The binder covered the exposed edge of a β-strand in the Wadjet protein JetD C-terminal domain-containing protein from Corynebacterium, together with the largely hydrophobic helical surfaces on either side. All structures and binding effects were computed, and none was measured.

Target sequence: MSCTPTERHITYWGDLDAAGFAILNAVRAHFPHTTSLLMDTATVTEFQHLAVPDPGDGSAALTHLSTEEQRAYRLLFTACRLRIEQERIPFAHVNAVIHATLAAA

Starting binder sequence: EVTVEEVIKVLKKAAKKKAKVYLLLSPKNIIVIVATSSDMAGLLEKLLDEDDDDIEYVEVDADELQ

The predicted pose of the binder on its target:
């Protein structure tokens, strides 16, 4: 008797920059139910003071981002050409979010 | 079904430059972390240093696959 397993959920976390959002866009285009981690407006707003210039090219349309992800991308790259590196986000914050994500089955 | 191999294939097509891919695997989740900084591995090892035995960690170097 075979079980019908639930499809494994994909959560993506990249740098908050043109390249990172482009990769998220591509992952979600292929896996439509992908969610993102720490790539939303709340994260940008809280850690904006850590932002540095983003030399990336943001000319491509990112049509597979959520509303919150598009807002985050606009706040950083479109408005200011800035990026936030993953490693600059405080460890305690990252640790809490990742463990919460893994616990939510 | 979503497999690690399919995820890596998509990332290679999307990431056009050197990047490291870290996969945190649990029964219901794949957390895909794509980083261009070498400091990310140390942070992730510290994050998973606890007795978190039910989470599998895999590092893949995306530039090896050209």
């Amino acid at each position: 008797m075979s079980c019908t397993p639930t499809e494994r959920h994909i959560t993506y976390w990249g740098d908050l920059d043109a390249a990172g959002f482009a990769i998220l866009n591509a992952v979600r285009a292929h896996f439509p139910h992908t969610t993102s981690l720490l790539m939303d407006t709340a994260t940008v707003t809280e850690f904006q003071h850590l932002a540095v210039p983003d030399p990336g090219d943001g000319s491509a349309a990112l049509t597979h981002l959520s509303t919150e992800e598009q807002r985050a991308y606009r706040l950083l790259f479109t408005a200011c050409r800035l990026r936030i590196e993953q490693e600059r986000i405080p460890f305690a914050h990252v640790n809490a979010v990742i463990h919460a994500t893994l616990a939510a089955a | 079904e979503v497999t690690v191999e399919e995820v890596i294939k998509v990332l290679k097509k999307a990431a056009k430059k050197k990047a490291k891919v870290y996969l945190l695997l649990s029964p219901k989740n794949i957390i895909v972390i794509v980083a261009t900084s070498s400091d990310m591995a140390g942070l992730l090892e510290k994050l998973l240093d606890e007795d978190d035995d039910d989470i599998e960690y895999v590092e893949v170097d995306a530039d090896e696959l050209q």

Initially, the binder's second strand paired with the target strand from His9 to Trp13. Its first helix lay against target Ile23, Val27 and Phe31, and its second against target Phe91, Val94 and Ile98. Each design was made from, and compared with, the best design so far, termed the template.

What E1Q and A35S produced was tighter predicted binding, and this design became the template. Binder Gln1 grazed target Glu7, where the glutamate had made no steady contact, while Ser35, like the alanine, only brushed target Gln86. Removing a negative charge near Glu7 may have helped, although the mutations were not separated.

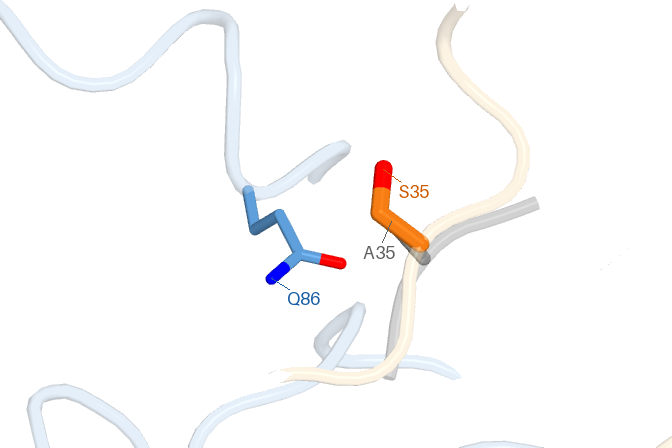
A35S beside target Gln86, with the old side chain in gray, the new in orange and the target in blue. Throughout, dashed lines are the polar contacts of just the one model drawn; the text counts only contacts that most of the models share.

Under V2I, V34F and L43F, the predicted affinity moved downward. Binder Ile2 kept target Ile10 and Phe31 but lost Glu7. Phe34, on the pairing strand, added target Ile23, and Phe43, in the second helix, added Val94. Hydrogen bonds to target His99 and Ala104 disappeared, suggesting that the rings shifted the fit.

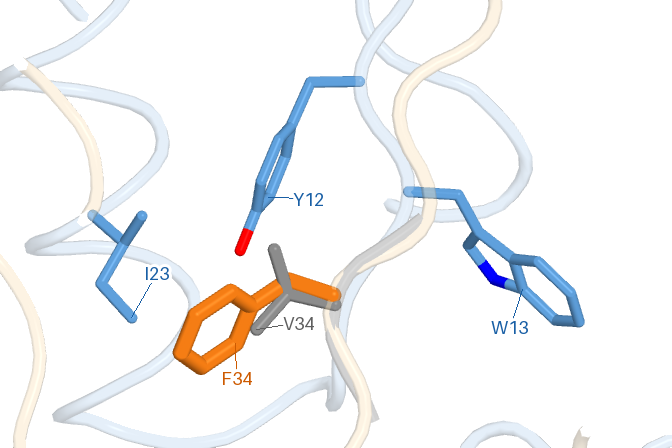
V34F with target Tyr12, Trp13 and Ile23.

Following V34F and L43F alone, modelled binding was again reduced. The rings made the same added contacts, and hydrogen bonding to target His99 was lost. The decline therefore did not require V2I, and at least one phenylalanine appeared unsuitable.

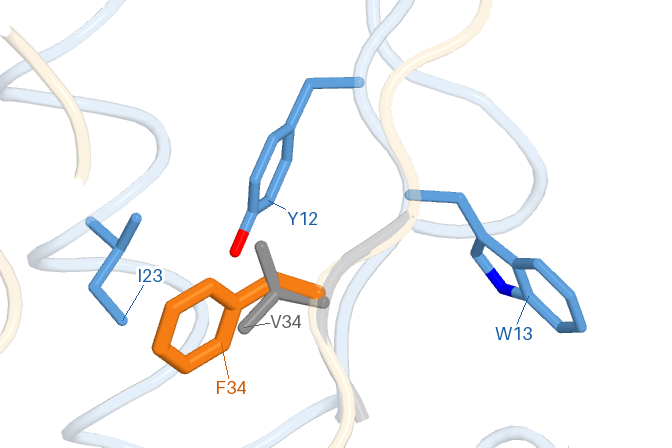
V34F against target Tyr12, Trp13 and Ile23.

If the binder took on I30D, I31Y and I33M, its engagement was expected to be severely impaired. The original isoleucines, all on the pairing strand, had contacted target Arg8, the Ile98/Thr101/Leu102 patch and Trp13, respectively. The variant could not be placed reliably, so its contacts were unknown. A charge and a bulky ring may have disrupted the strand pairing.

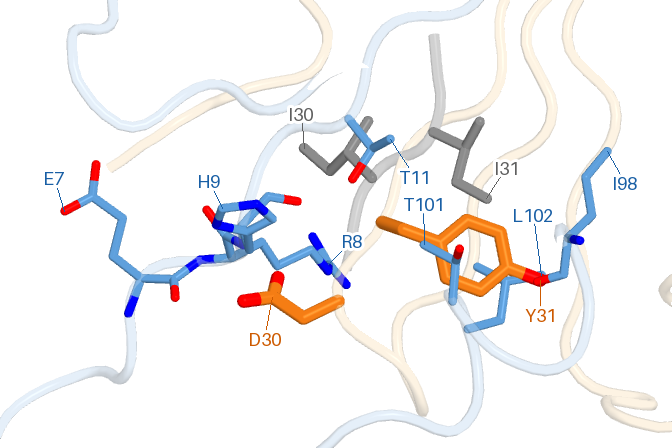
I30D and I31Y laid onto the template's pose, near target Arg8, His9, Thr11, Ile98, Thr101 and Leu102.

Of the template and the N29L, M40I and D52G variant, neither was clearly the better predicted binder, and the template was retained. Binder Leu29 exchanged the asparagine's hydrogen bonds to the target backbone for nonpolar contact with His9, Thr101, Leu102 and Ala105. Binder Ile40 added target Glu87, while Gly52 gave up a hydrogen bond to His99. Gains and losses may have cancelled.

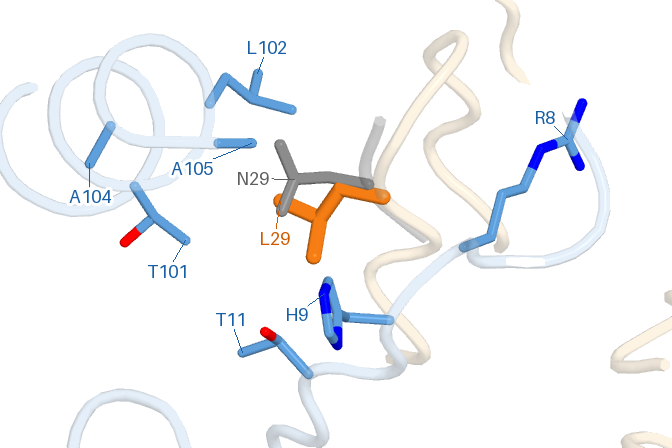
N29L among target His9, Thr101, Leu102, Ala104 and Ala105.

What N29D, V32L and S37H produced was weaker modelled binding. Binder Leu32 reached target Ile10, and His37 formed a hydrogen bond to Glu87. Asp29, however, lost the asparagine's bonds to the backbone of target Thr101 and Ala104, plausibly because a carboxylate cannot donate hydrogen bonds to carbonyl oxygens.

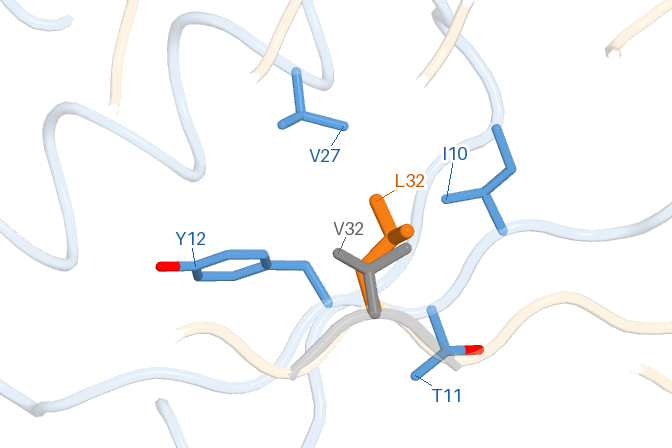
V32L with target Ile10, Thr11, Tyr12 and Val27.

Under I33M, L43Y and K46R, the computed affinity fell. Binder Met33 and Arg46 preserved the contacts with target Trp13 and Phe91, respectively, and Tyr43 added Val94 and a hydrogen bond to the Ile89 backbone. Binder Leu47 lost its bond to target His99, as in the L43F/V34F design, so a ring at position 43 may have displaced the second helix.

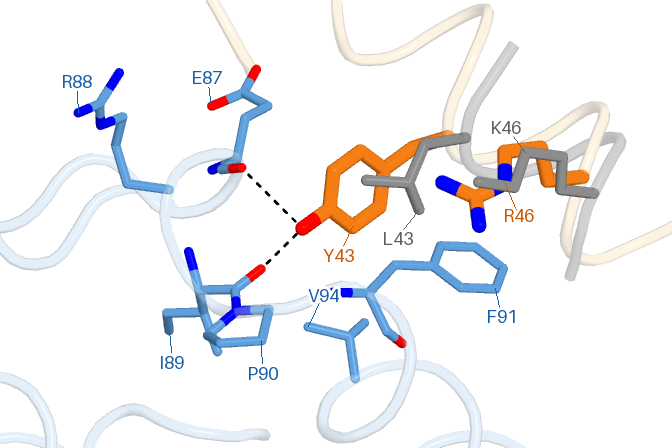
L43Y and K46R near target Ile89, Phe91 and Val94.

Following K28E, I31V and M40F, predicted binding was reduced. Binder Glu28 kept its backbone pairing with target His9, and Phe40 met Trp13 and Gln86 as the methionine had. The shorter Val31 retained target Leu102 but no longer reached Ile98 or Thr101, possibly leaving that patch underfilled.

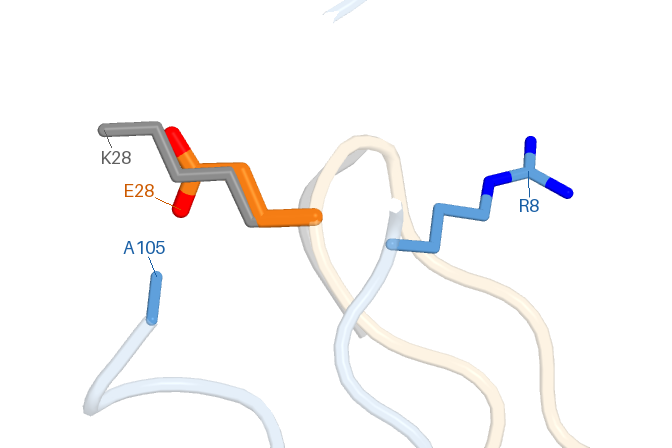
K28E between target Arg8 and Ala105.

With L11I and A14S in the binder's first helix, engagement was expected to be roughly preserved, and the template stood. Ile11 settled more firmly against target Ile23, which Ser14 touched as the alanine had. Binder Val10 traded target Phe31 for Ala26, so contact seemed redistributed rather than increased.

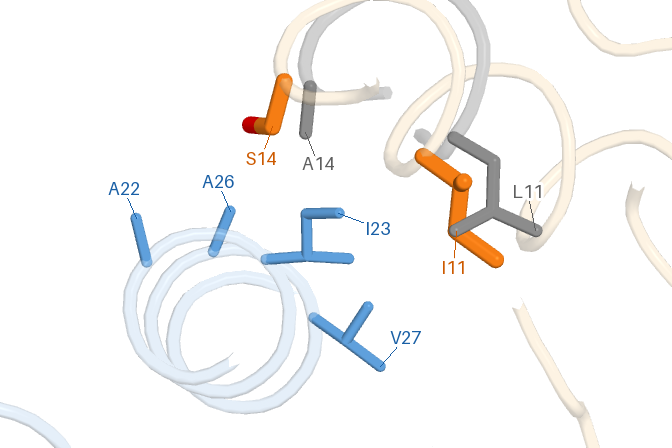
A14S and L11I facing target Ala22, Ile23, Ala26 and Val27.

Between the template and the A15L, P27F and I55L variant, the prediction favored neither, and no mutation was kept. Binder Leu15 made fuller contact with target Ile23, Phe27 gained a backbone hydrogen bond to Arg8, and Leu55 still met Leu102. Lost hydrogen bonds to target His99 and Ala104 may have offset these additions.

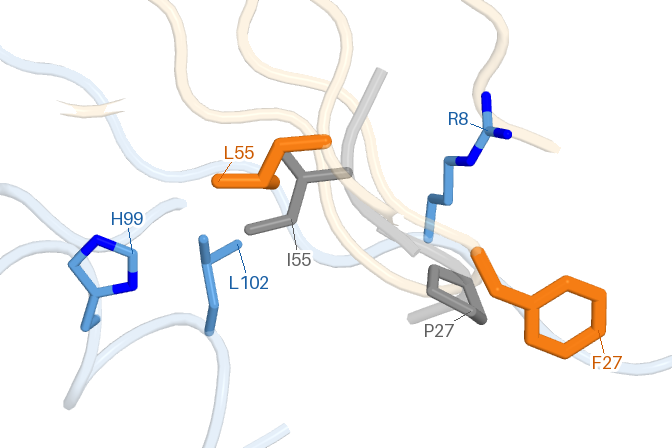
I55L and P27F with target Arg8, His99 and Leu102.

What I33T, L44F and D51M produced was stronger predicted binding, and all three entered the template. Binder Thr33 replaced nonpolar contact with target Trp13 by a hydrogen bond to its backbone, while binder Val34 lost its own. Positions 44 and 51 had made no steady contact, but Phe44 now lay against target Trp13, and Met51 against His99 and Leu102. Covering more hydrophobic surface was a plausible source of the gain.

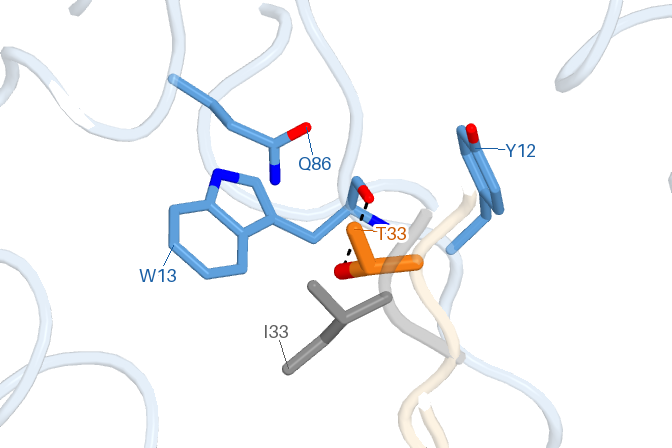
I33T beside target Tyr12, Trp13 and Gln86.

Under P27A and S35A, the modelled affinity moved downward. Binder Ala27, like the proline, only skimmed target Arg8. Ala35 lost the serine's light contact with target Gln86, and nearby binder Ser37 lost its hydrogen bond to Glu87. Either this loosening or the loss of proline's rigidity could have contributed.

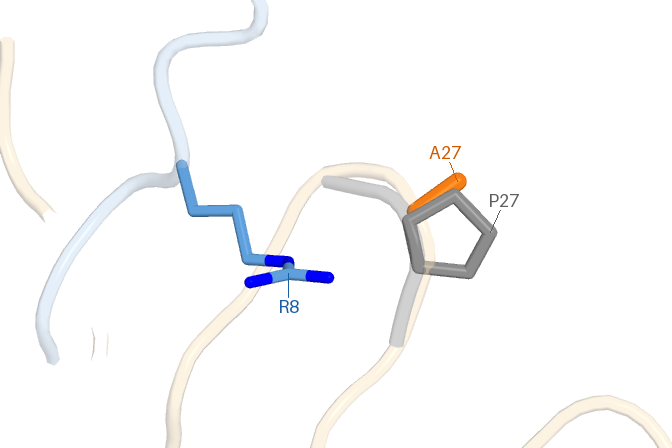
P27A next to target Arg8.

Following I30N, V34M and S37R, computed binding was greatly reduced. Binder Arg37 formed salt bridges with target Glu85 and Glu87, and Met34 kept Ile23. Asn30 maintained the backbone pairing but lost the isoleucine's contacts with target Arg8 and Ile10. As with I30D, a polar residue here accompanied a large decline, suggesting that backbone bonds alone were insufficient.

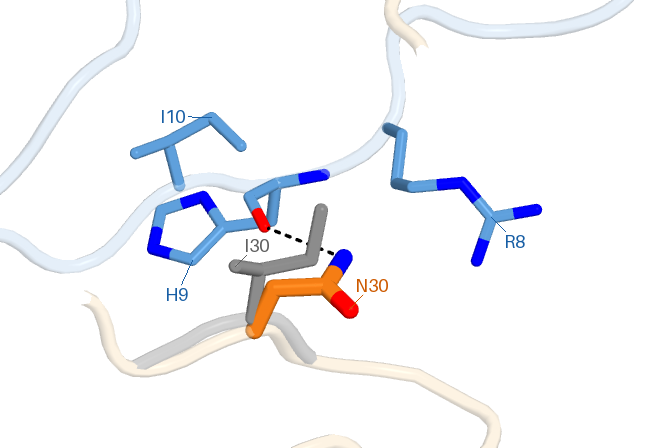
I30N with target Arg8, His9 and Ile10.

If the binder took on S26T, N29G and T33I, its engagement was predicted to stay about the same, and the template was kept. Binder Thr26 traded a backbone bond to target Arg8 for contact with Leu102, and Gly29 shed most of the asparagine's faint contacts. Ile33 restored nonpolar contact with target Trp13, and binder Val34 regained its backbone pairing. Threonine at position 33 thus seemed dispensable.

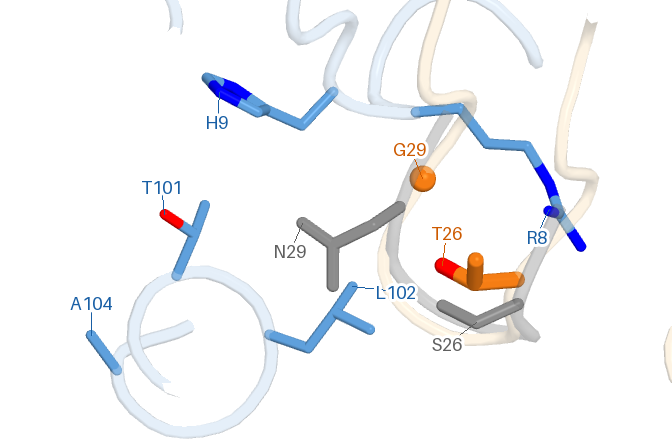
N29G and S26T near target Arg8, His9, Thr101 and Leu102.

Of the template and the K16H, N29Q and L47G variant, the better predicted binder was the template. Binder His16 lost a marginal contact with target Ala19, whereas Gln29 gained hydrogen bonds to Thr11 and the Thr101 backbone. Gly47 gave up the leucine's close fit against target Phe91, Val94, Asn95 and Ile98. This loss, with glycine's low helix propensity, probably outweighed the new bonds.

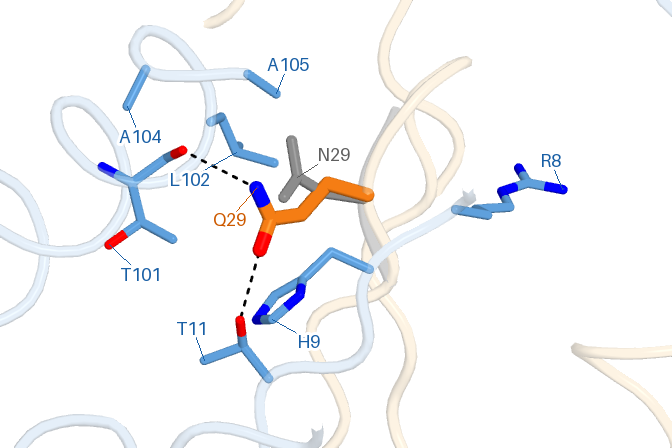
N29Q among target His9, Thr11, Thr101 and Leu102.

What V2I, A14I and N29L produced was tighter modelled binding, and this design became the template. Binder Ile2 met target Ile10 and Phe31 as the valine had. Ile14 extended beyond target Ile23 to Ala26 and Val27, and Leu29 replaced faint contacts with firm ones to His9, Thr101, Leu102 and Ala105. Both appeared to fill hydrophobic space, although N29L had earlier belonged to a neutral design and neither was tested alone.

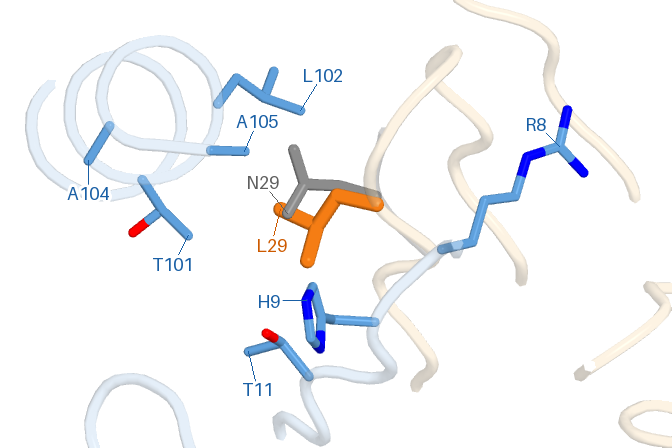
N29L against target His9, Thr101, Leu102 and Ala105.

Under A41G, L47T and I55V, the predicted affinity declined. Binder position 41 remained out of contact, and Val55 withdrew to the edge of target Leu102. Thr47 formed a hydrogen bond to target Asn95 and kept Ile98 but lost Phe91 and Val94, apparently a poor exchange on so nonpolar a surface.

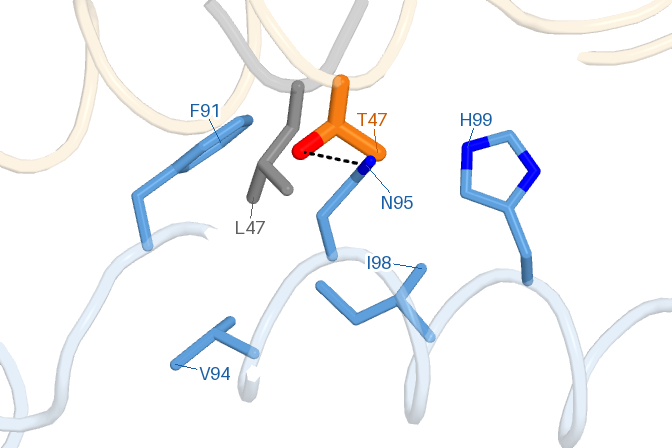
L47T with target Phe91, Val94, Asn95 and Ile98.

Following L11I, D39K and L47T, computed binding was reduced. Binder Ile11, like the leucine, only grazed target Val27. Lys39 removed a like-charge pairing with target Glu87, although binder Ser37 lost its hydrogen bond to that residue. Thr47 again failed to reach target Phe91 and Val94, strengthening the inference that this position needed a larger hydrophobic side chain.

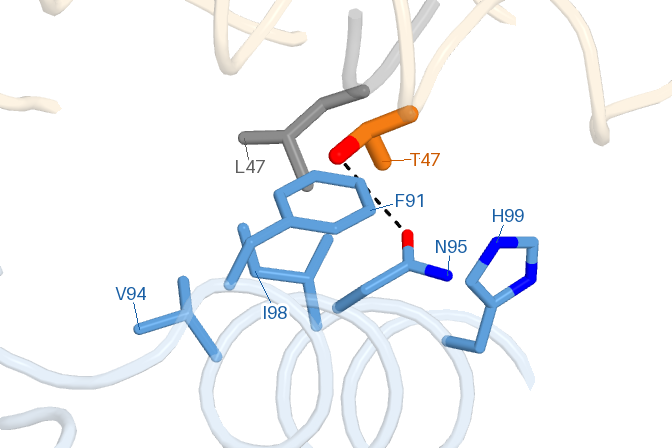
L47T facing target Phe91, Val94, Asn95 and Ile98.

With A15S, K28N and V34H, engagement was expected to be severely impaired. Binder position 15 made no steady contact before or after, and Asn28 reproduced the lysine's contacts. His34 still met target Tyr12 and Ile23 but lost the backbone bond to Tyr12, while binder Phe44 lost target Trp13. A polar ring may have fitted this hydrophobic site poorly, though the contacts did not fully explain so large a decline.

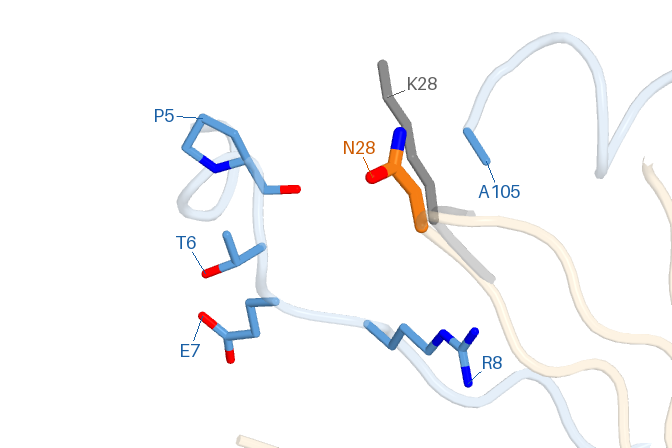
K28N near target Glu7, Arg8 and Ala105.

The best design overall carried E1Q, V2I, A14I, N29L, I33T, A35S, L44F and D51M. Its interface was modelled with confidence, and it was predicted to bind far better than the starting design.

Final binder sequence: QITVEEVIKVLKKIAKKKAKVYLLLSPKLIIVTVSTSSDMAGLFEKLLDEMDDDIEYVEVDADELQ

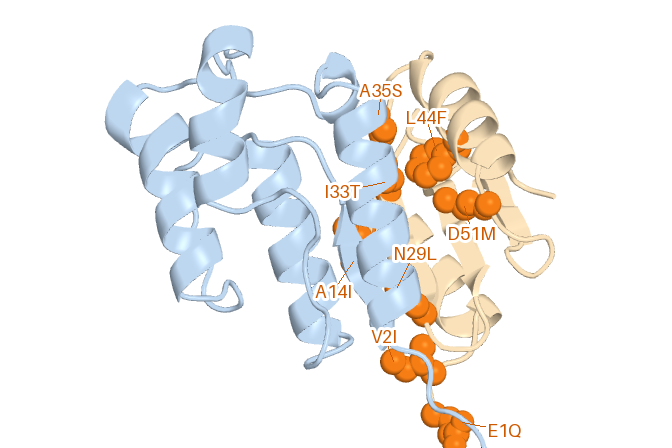
The final complex, with the target in pale blue, the binder in pale orange and side chains that differ from the start as orange spheres.

Taken together, the predictions favored a binder strand paired with target His9, Thr11 and Trp13, with hydrophobic side chains covering both flanks. On that strand they favored isoleucine at positions 30 and 31 and valine at 32 and 34, while position 33 accepted threonine or isoleucine. On one flank, binder Ile2, Val10 and Ile14 covered target Phe31 and the Ile23 to Val27 surface. On the other, binder Leu47 lay across target Phe91, Val94 and Ile98, binder Phe44 met Trp13, and binder Leu29, Met51 and Ile55 surrounded Leu102.

Although most mutations were assessed in combination, the predictions disfavored polar residues at binder position 30, larger residues at 34, aromatic rings at 43 and smaller residues at 31 or 47. New hydrogen bonds or salt bridges generally did not rescue designs that had given up hydrophobic contact in this core.